Interviewer: The target is L-2,4-diaminobutyric acid acetyltransferase from Methylotuvimicrobium alcaliphilum.

Target sequence: MLPDKTALPIITLSQPTAEVGAQVHRLISKCPPLDPNSMYCNLLQSSHFSETAVAAKIGDELVGFVSGYRIPQRPDTLFVWQVAVGEKARGQGLATRMLKAILARPVNQDINRIETTITPNNKASWALFEGLAKKLDTQIGSAVMFDKTRHFADQHETEMLVKVGPFKAVQA

Starting binder: SKEERRLRRIRRYLQKFLDKAYERGIEEKKELRAGLKKYAAELKEKYGFTDDDLEEMREIFEKAI

In silico complex, binder last:
């Protein structure tokens, strides 16, 4: 059975609250290769860090989530923690929409850089941030941040630090 | 079909409105409804939306919020 693309659902964006944390946990569990977090972590992402997060819903169903935080020593830099897009919402640029929407909010107008970590073989995430850099008319660079052996004790693939910016404040 | 294209256009413009409302920090349904009314007038004037199109947009909007 093929989905009816002519009836693409309306996806609403909102600043999350703790009320969505359990749905976030379930969404991430269905989005390999994302590392699962404890449900408690997802609750904090949706509450303490809610100004730098966004929930995407079809009706009451969570179909997308971005978590992130301002780096404490460099608060003009948004660290993007996780970007999750559920199967129902794929194929329509939702990840980019969510990231730009976070940056466009009035409270986030002083953010002028994004950092994230991406494993070398995660082609979808690389494409997302390369595309974002183009849309923000800025540059993208990368370097090893957490090495498989030195930092992860061979329990996890190397994470590359990806930097996007500087960019001008995103207009709503 | 023509009807399918019509509905896709209505949904696309509504999606743009809702995304911008979120980006501007508009959360209250009363404010969203007021904003949609102004947007509908613009769509009719500048983009050729008919009254039937706008009524359908309003119905979809109410179900989404």
């Amino acid at each position: 059975m093929l989905p009816d693309k002519t009836a693409l659902p309306i996806i609403t964006l909102s600043q999350p609250t703790a009320e969505v944390g359990a749905q976030v946990h379930r969404l991430i569990s269905k989005c390999p290769p994302l590392d699962p977090n404890s449900m408690y972590c997802n609750l904090l992402q949706s509450s303490h860090f809610s100004e730098t997060a966004v929930a995407a819903k079809i009706g009451d169903e969570l179909v997308g989530f971005v978590s992130g935080y301002r780096i404490p020593q460099r608060p003009d830099t948004l660290f993007v923690w996780q970007v999750a897009v559920g199967e129902k919402a794929r194929g329509q640029g939702l990840a980019t929409r969510m990231l730009k929407a976070i940056l466009a909010r009035p409270v986030n107008q002083d953010i002028n850089r994004i950092e994230t970590t991406i494993t070398p073989n995660n082609k979808a995430s690389w494409a997302l941030f390369e595309g974002l850099a183009k849309k923000l008319d800025t540059q993208i660079g990368s370097a090893v941040m957490f090495d498989k052996t030195r930092h992860f004790a061979d329990q996890h693939e190397t994470e590359m630090l990806v930097k996007v910016g500087p960019f001008k404040a995103v207009q709503a | 079909s023509k009807e399918e294209r019509r509905l896709r256009r209505i949904r696309r413009y509504l999606q743009k409105f809702l995304d911008k409302a979120y980006e501007r920090g508009i959360e209250e349904k009363k404010e969203l409804r007021a904003g949609l009314k102004k947007y509908a007038a613009e769509l009719k004037e500048k983009y050729g939306f008919t009254d039937d199109d706008l009524e359908e947009m309003r119905e979809i909007f109410e179900k989404a919020i």

Designer: All structures and binding effects here are computed, and none has been tested experimentally.

Interviewer: What does Q15W/E45K do to the binder?

Designer: It is computed to be favorable and becomes the working design. In helix 1, Gln15 hydrogen-bonds to the target's Ile11 backbone and rests against Arg97. Trp15 keeps the Arg97 contact, reaches Lys5 and hydrogen-bonds to Gln92. The binder shifts, bringing its Tyr22 against the target's Thr12 and the Leu13 backbone. Position 45, in helix 2, makes no lasting contact, so tryptophan is the likelier cause, though it is not isolated.

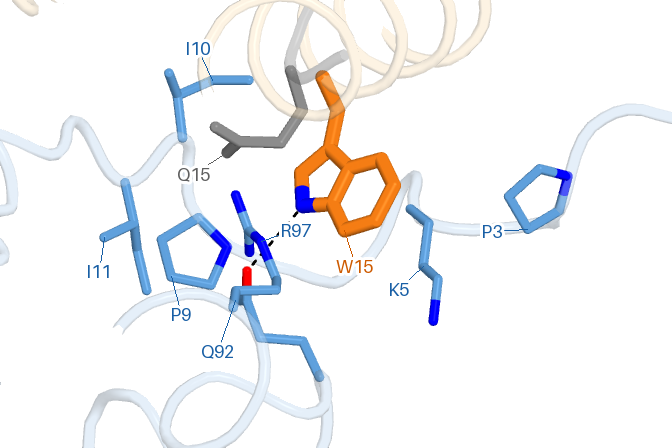
Q15W near target Lys5, Ile11, Gln92 and Arg97, with the old side chain gray, the new one orange and target residues blue. Here and below, any dashes link polar atoms that lie close in one sampled model; the description keeps to bonds found in a majority of the models.

Interviewer: And L18I/K63R, in helices 1 and 3?

Designer: That pair is computed to be strongly unfavorable. Either residue at 18 only grazes the target's Ile10 and Ile11, while Arg63 loses lysine's faint contact with target Gly59. The binder moves, but these small contact changes don't explain the penalty.

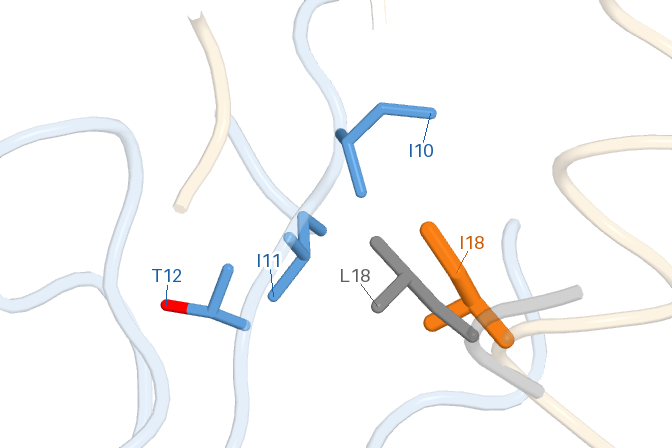
L18I beside target Ile10, Ile11 and Thr12.

Interviewer: How about R11Y/L54V?

Designer: The step is computed to be neutral, so it is not kept. In helix 1, Tyr11 lies against the target's Ile10, as arginine does, and adds Pro3, with no evident net benefit. Position 54, in helix 3, stays off the interface.

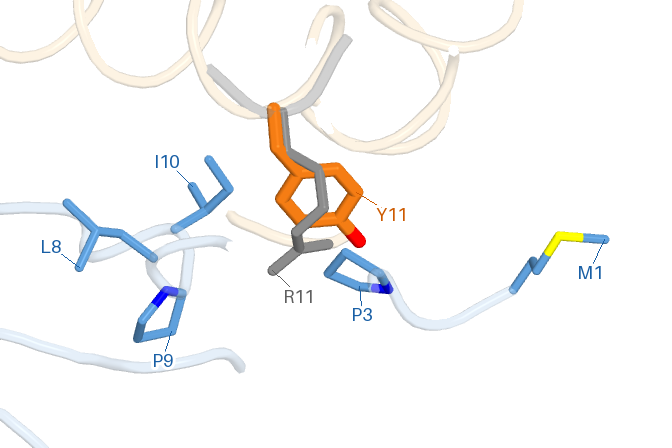
R11Y near target Pro3, Pro9 and Ile10.

Interviewer: What follows from W15Q/Y47K?

Designer: It is computed to be unfavorable. Gln15 recovers its bond to the target's Ile11 backbone but gives up Lys5 and Gln92. The binder shifts, and its Tyr22 loses Thr12 and the Leu13 backbone bond. Position 47, in helix 2, has no stable contact either way.

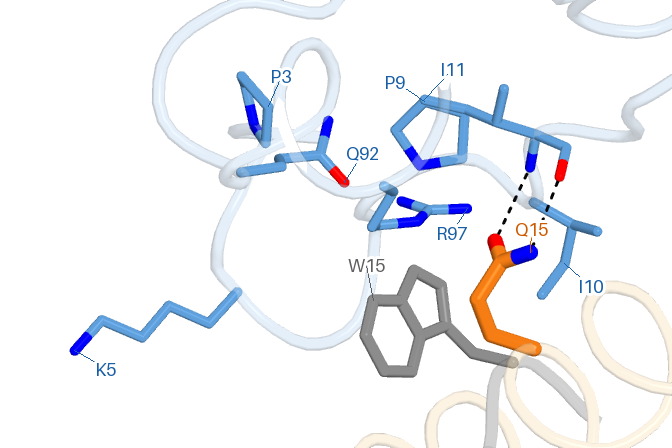
W15Q near target Lys5, Ile11, Gln92 and Arg97.

Interviewer: What about R11Y/W15Q/E28D?

Designer: This too is computed to be unfavorable. Tyr11 spreads across the target's Leu8, Pro9 and Ile10, and Gln15 bonds to the Ile11 backbone, but Tyr22 again loses its Thr12 contact and Leu13 hydrogen bond. Position 28, in a binder loop, stays clear of the target.

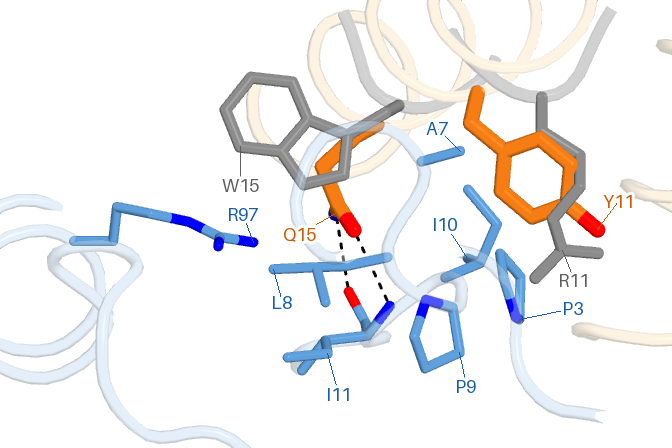
W15Q and R11Y along target Leu8, Pro9, Ile10 and Ile11.

Interviewer: And W15Q/E28D alone?

Designer: Again, the result is computed to be unfavorable. Gln15 meets the target's Ile11 and Arg97, and Tyr22 slides toward Ser14, Val54 and Ala101, much as in the starting design. That recurring departure from Thr12 and the Leu13 backbone may be the cost.

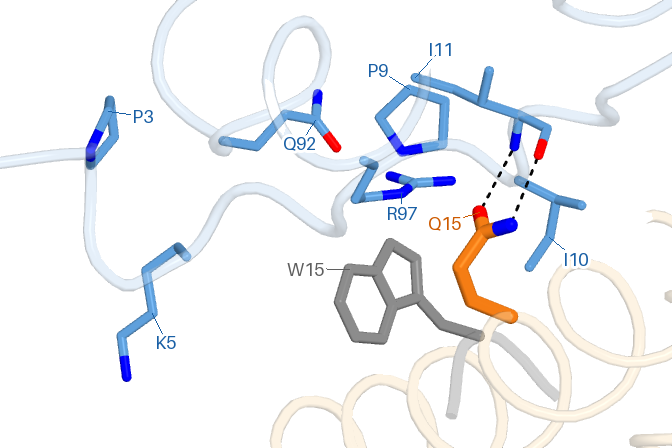
W15Q beside target Ile10, Ile11 and Arg97.

Interviewer: Where does L14R/R24K lead, both in helix 1?

Designer: It is computed to be strongly unfavorable, and no reliable binding arrangement emerges. Leu14 normally sits against the target's Ile10, whereas Arg24 only brushes Ala104 and Gln171. Placing a charge against that hydrophobic isoleucine is the more plausible problem.

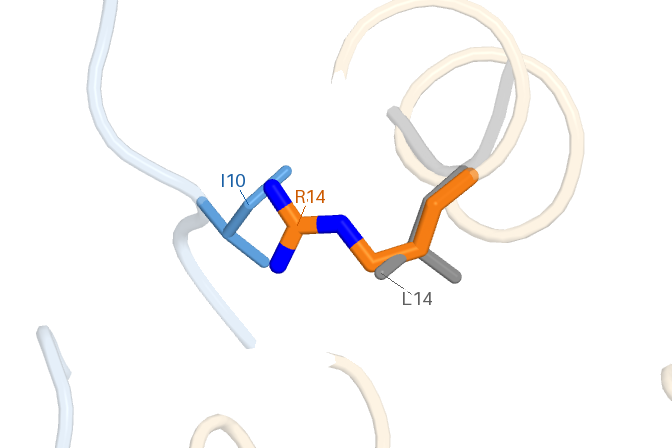
L14R beside target Ile10, overlaid on the earlier design's pose.

Interviewer: What happens with R8N/W15Q/Y22M?

Designer: These helix 1 substitutions are computed to be highly unfavorable, leaving the binder's placement uncertain. They replace Arg8, which touches the target's Thr6, along with Trp15 and Tyr22. Methionine has neither a ring nor a hydroxyl to offer Thr12 and Leu13, but its share of the loss is unknown.

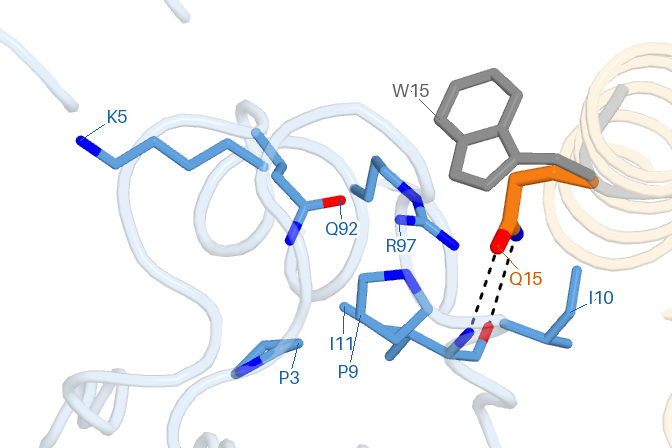
W15Q among target Lys5, Ile11, Gln92 and Arg97.

Interviewer: And R8Y/W15Y/D19W?

Designer: The trio is computed to be strongly unfavorable, with no dependable model of the complex. Besides changing the residues facing the target's Thr6, Lys5 and Gln92, it removes helix 1's salt bridge from Asp19 to target Arg97. An uncharged tryptophan cannot replace that pairing.

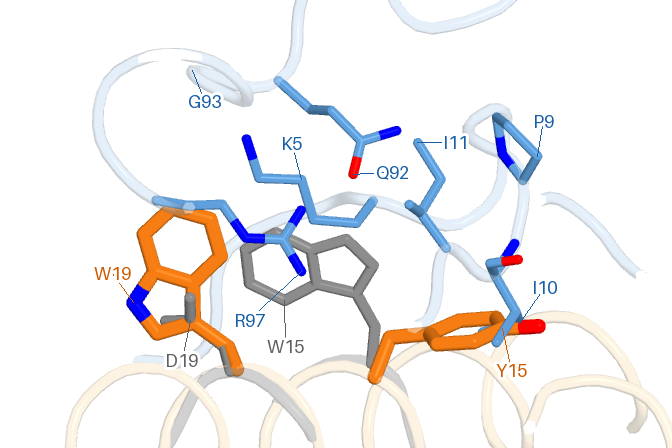
W15Y and D19W near target Gln92 and Arg97, overlaid on the earlier design's pose.

Interviewer: What does L7E/R11Y/W15Q give?

Designer: It is computed to be favorable and becomes the working design, with Lys45 retained. In helix 1, Glu7 skims the target's Ala7, where leucine has no lasting contact. Tyr11 lies on Ala7 and Ile10, and Gln15 bonds to the Ile11 backbone. This time Tyr22 keeps its hold on Thr12 and Leu13. Since R11Y/W15Q is computed to be unfavorable alongside E28D, gaining Glu7 or keeping Glu28 seems to matter, although their contacts don't show why.

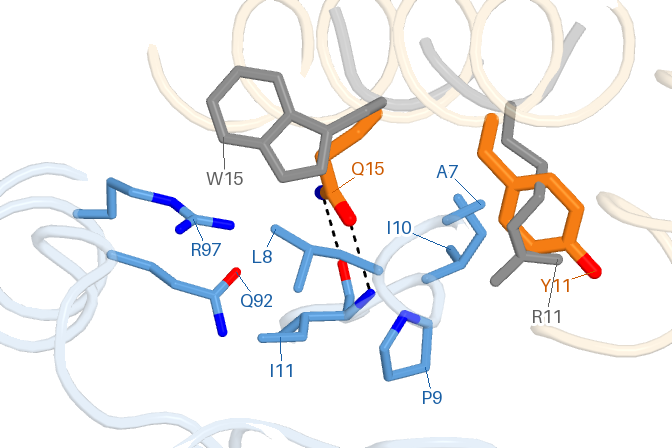
W15Q and R11Y near target Ala7, Ile10 and Ile11.

Interviewer: From there, how does Q15F/L18F/E27D fare?

Designer: It is computed to be very unfavorable. Phe15 cannot make glutamine's hydrogen bond to the target's Ile11, though Phe18 gains closer contact with Ile10 and Thr12. In the loop after helix 1, the shorter Asp27 keeps glutamate's salt bridge to target Arg105 but loses Ser14 and the bond to the target's Gln15 backbone. Extra packing apparently fails to compensate.

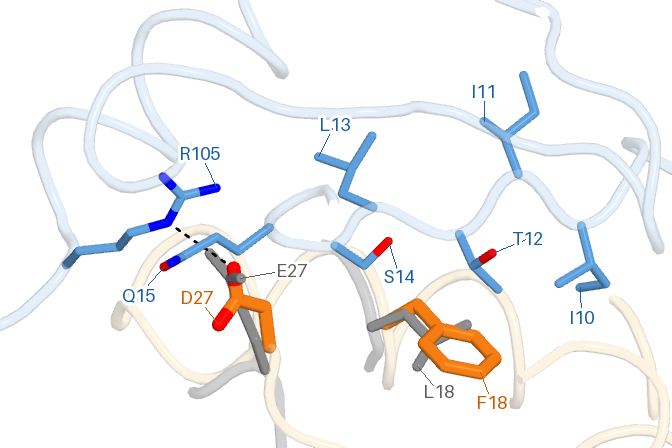
E27D and L18F near target Ile10, Thr12, Ser14, Gln15 and Arg105.

Interviewer: And L14A/D19T/G25A?

Designer: Together they are computed to be strongly unfavorable, and the binder finds no convincing position. Ala14 offers less surface to the target's Ile10, and Thr19 has no charge for Arg97. Ala25 also restricts a loop glycine lying near target Ala104, Arg105 and Pro106. Any of these could contribute.

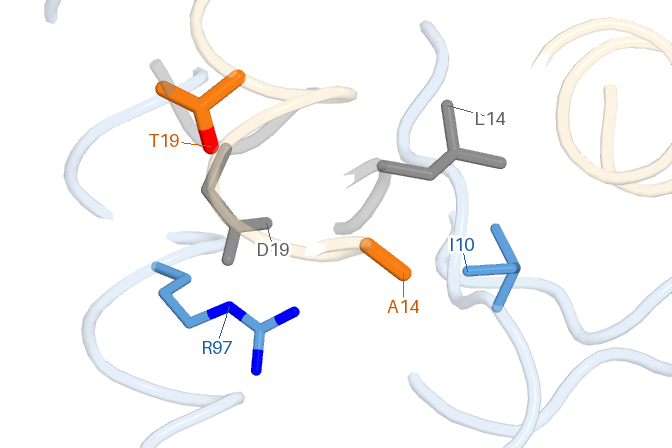
D19T and L14A beside target Arg97 and Ile10, overlaid on the earlier design's pose.

Interviewer: What about R8G/D19E/I60T?

Designer: That step is computed to be highly unfavorable, with the docking unresolved. In the working design, Arg8 bonds to the target's Lys5 backbone and touches Ala7. Glycine removes that side chain and may loosen the helix. Glu19 keeps the charge for Arg97 but changes its reach, and Thr60 puts a polar group in helix 3 near target Ile10.

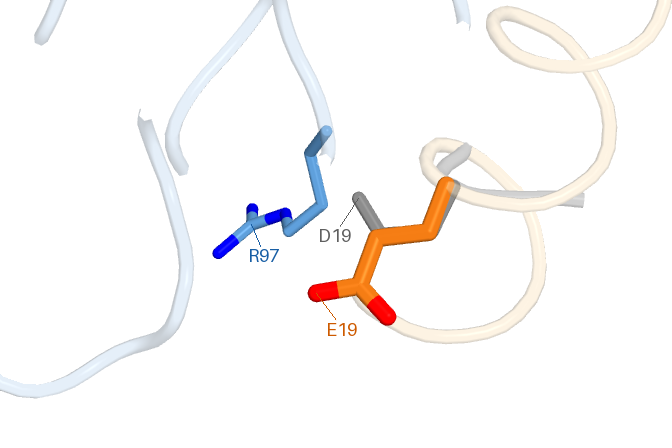
D19E beside target Arg97, overlaid on the earlier design's pose.

Interviewer: How does E7M/L14M turn out?

Designer: It is computed to be strongly unfavorable. Met7 reaches the target's Pro3, and both Met14 and the binder's Ile60 touch Ile10. However, Tyr11 leaves Ala7 and Tyr22 loses its Leu13 backbone bond, which may outweigh the new hydrophobic contacts.

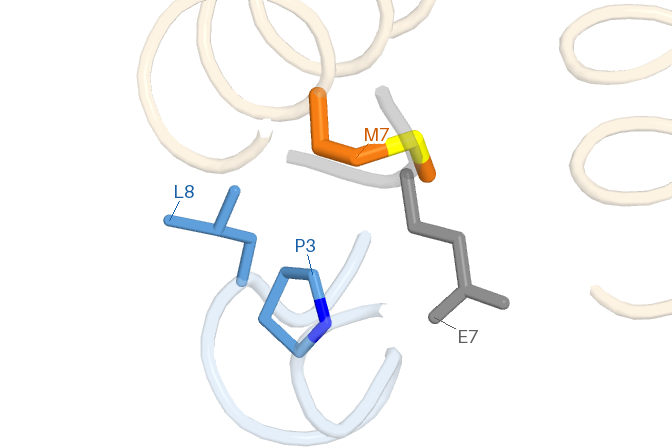
E7M near target Pro3 and Leu8.

Interviewer: And E23W/G25F?

Designer: The pair is computed to be very unfavorable, yielding no trustworthy arrangement. Trp23 removes helix 1's salt bridge from Glu23 to the target's Lys100, and a phenylalanine at 25 may crowd the loop near target Arg105.

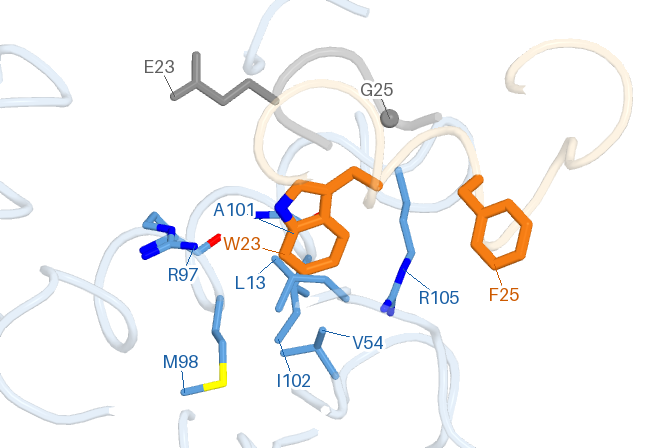
E23W and G25F near target Ala101 and Arg105, overlaid on the earlier design's pose.

Interviewer: What comes of R8S/Q15L?

Designer: It is computed to be strongly unfavorable. Ser8 loses arginine's hold on the target's Lys5 and Ala7, and Tyr11 also leaves Ala7. Leu15 touches Ile10 but cannot bond to the Ile11 backbone. The lost hydrogen bonds probably matter more than the added packing.

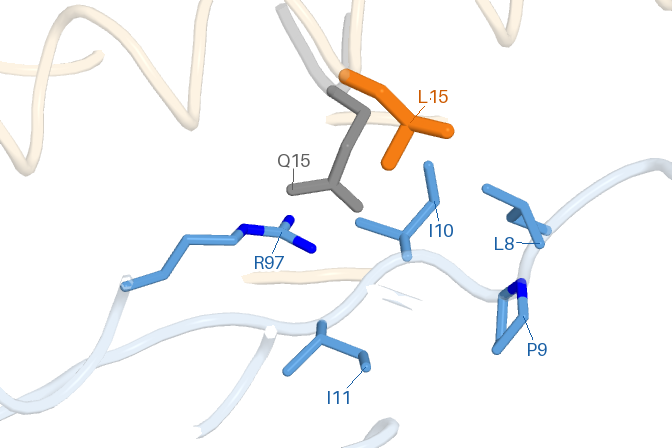
Q15L near target Ile10 and Ile11.

Interviewer: And Q15L/E27V/A64T?

Designer: This is computed to be highly unfavorable, and the binder cannot be placed reliably. Leu15 and Val27 lack the polar groups that engage the target's Ile11, Gln15 and Arg105. In helix 3, Thr64 adds bulk and polarity where alanine fits against target Ile10.

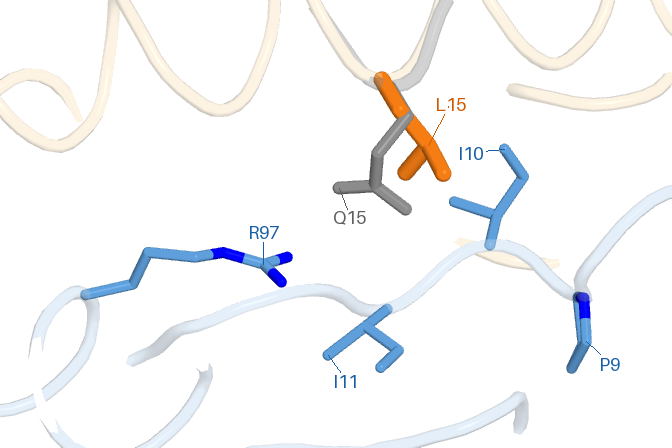
Q15L beside target Ile10 and Ile11, overlaid on the earlier design's pose.

Interviewer: What does R8N/Y11R/A64F do?

Designer: It is computed to be strongly unfavorable, even though Asn8 and Arg11 both bond to the target's Leu8 backbone. Position 8 loses Lys5, Phe64 leaves Ile10 and merely brushes Thr12, and the binder's Leu14 also comes off Ile10. The large ring may disturb the packing there.

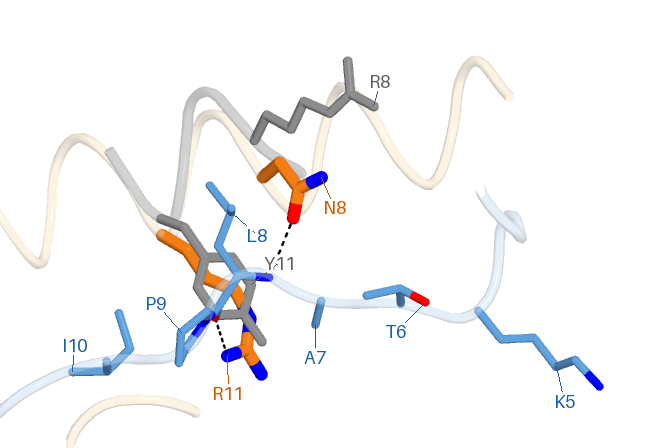
Y11R and R8N along target Lys5, Ala7, Leu8 and Ile10.

Interviewer: Which design is best overall?

Designer: The one carrying L7E/R11Y/E45K relative to the start. It is computed to be far more favorable, and its interface is confidently modeled.

Final binder: SKEERRERRIYRYLQKFLDKAYERGIEEKKELRAGLKKYAAELKKKYGFTDDDLEEMREIFEKAI

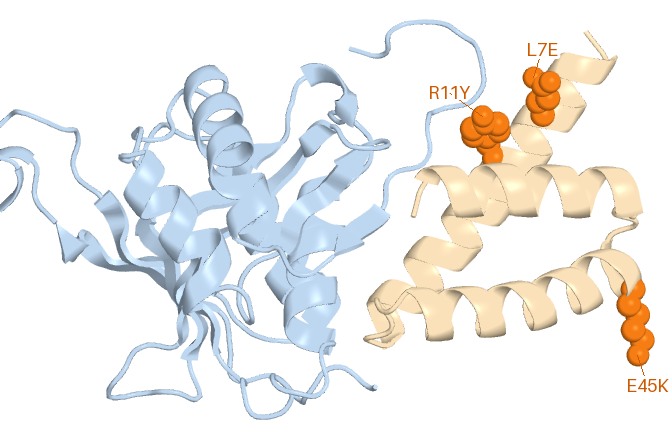
The whole final complex, with the target pale blue, the binder pale orange and side chains differing from the start as orange spheres.

Interviewer: What does this target want from a binder?

Designer: The predictions favor hydrophobic cover for the target's Ile10 from Tyr11, Leu14 and a small Ala64. They favor hydrogen bonds to its exposed backbone: binder Arg8 to Lys5, Gln15 to Ile11, and Tyr22 to Leu13, with that tyrosine also resting on Thr12. Position 15 can take tryptophan, depending on the other substitutions, and Glu7 accompanies the best result with glutamine. The acidic Asp19, Glu23 and Glu27 pair with the target's Arg97, Lys100 and Arg105.

The models argue against trading those polar partners for hydrophobic ones, shortening Arg8, replacing Leu14, or enlarging Gly25 or Ala64. Because every step combines substitutions, each preference remains an inference.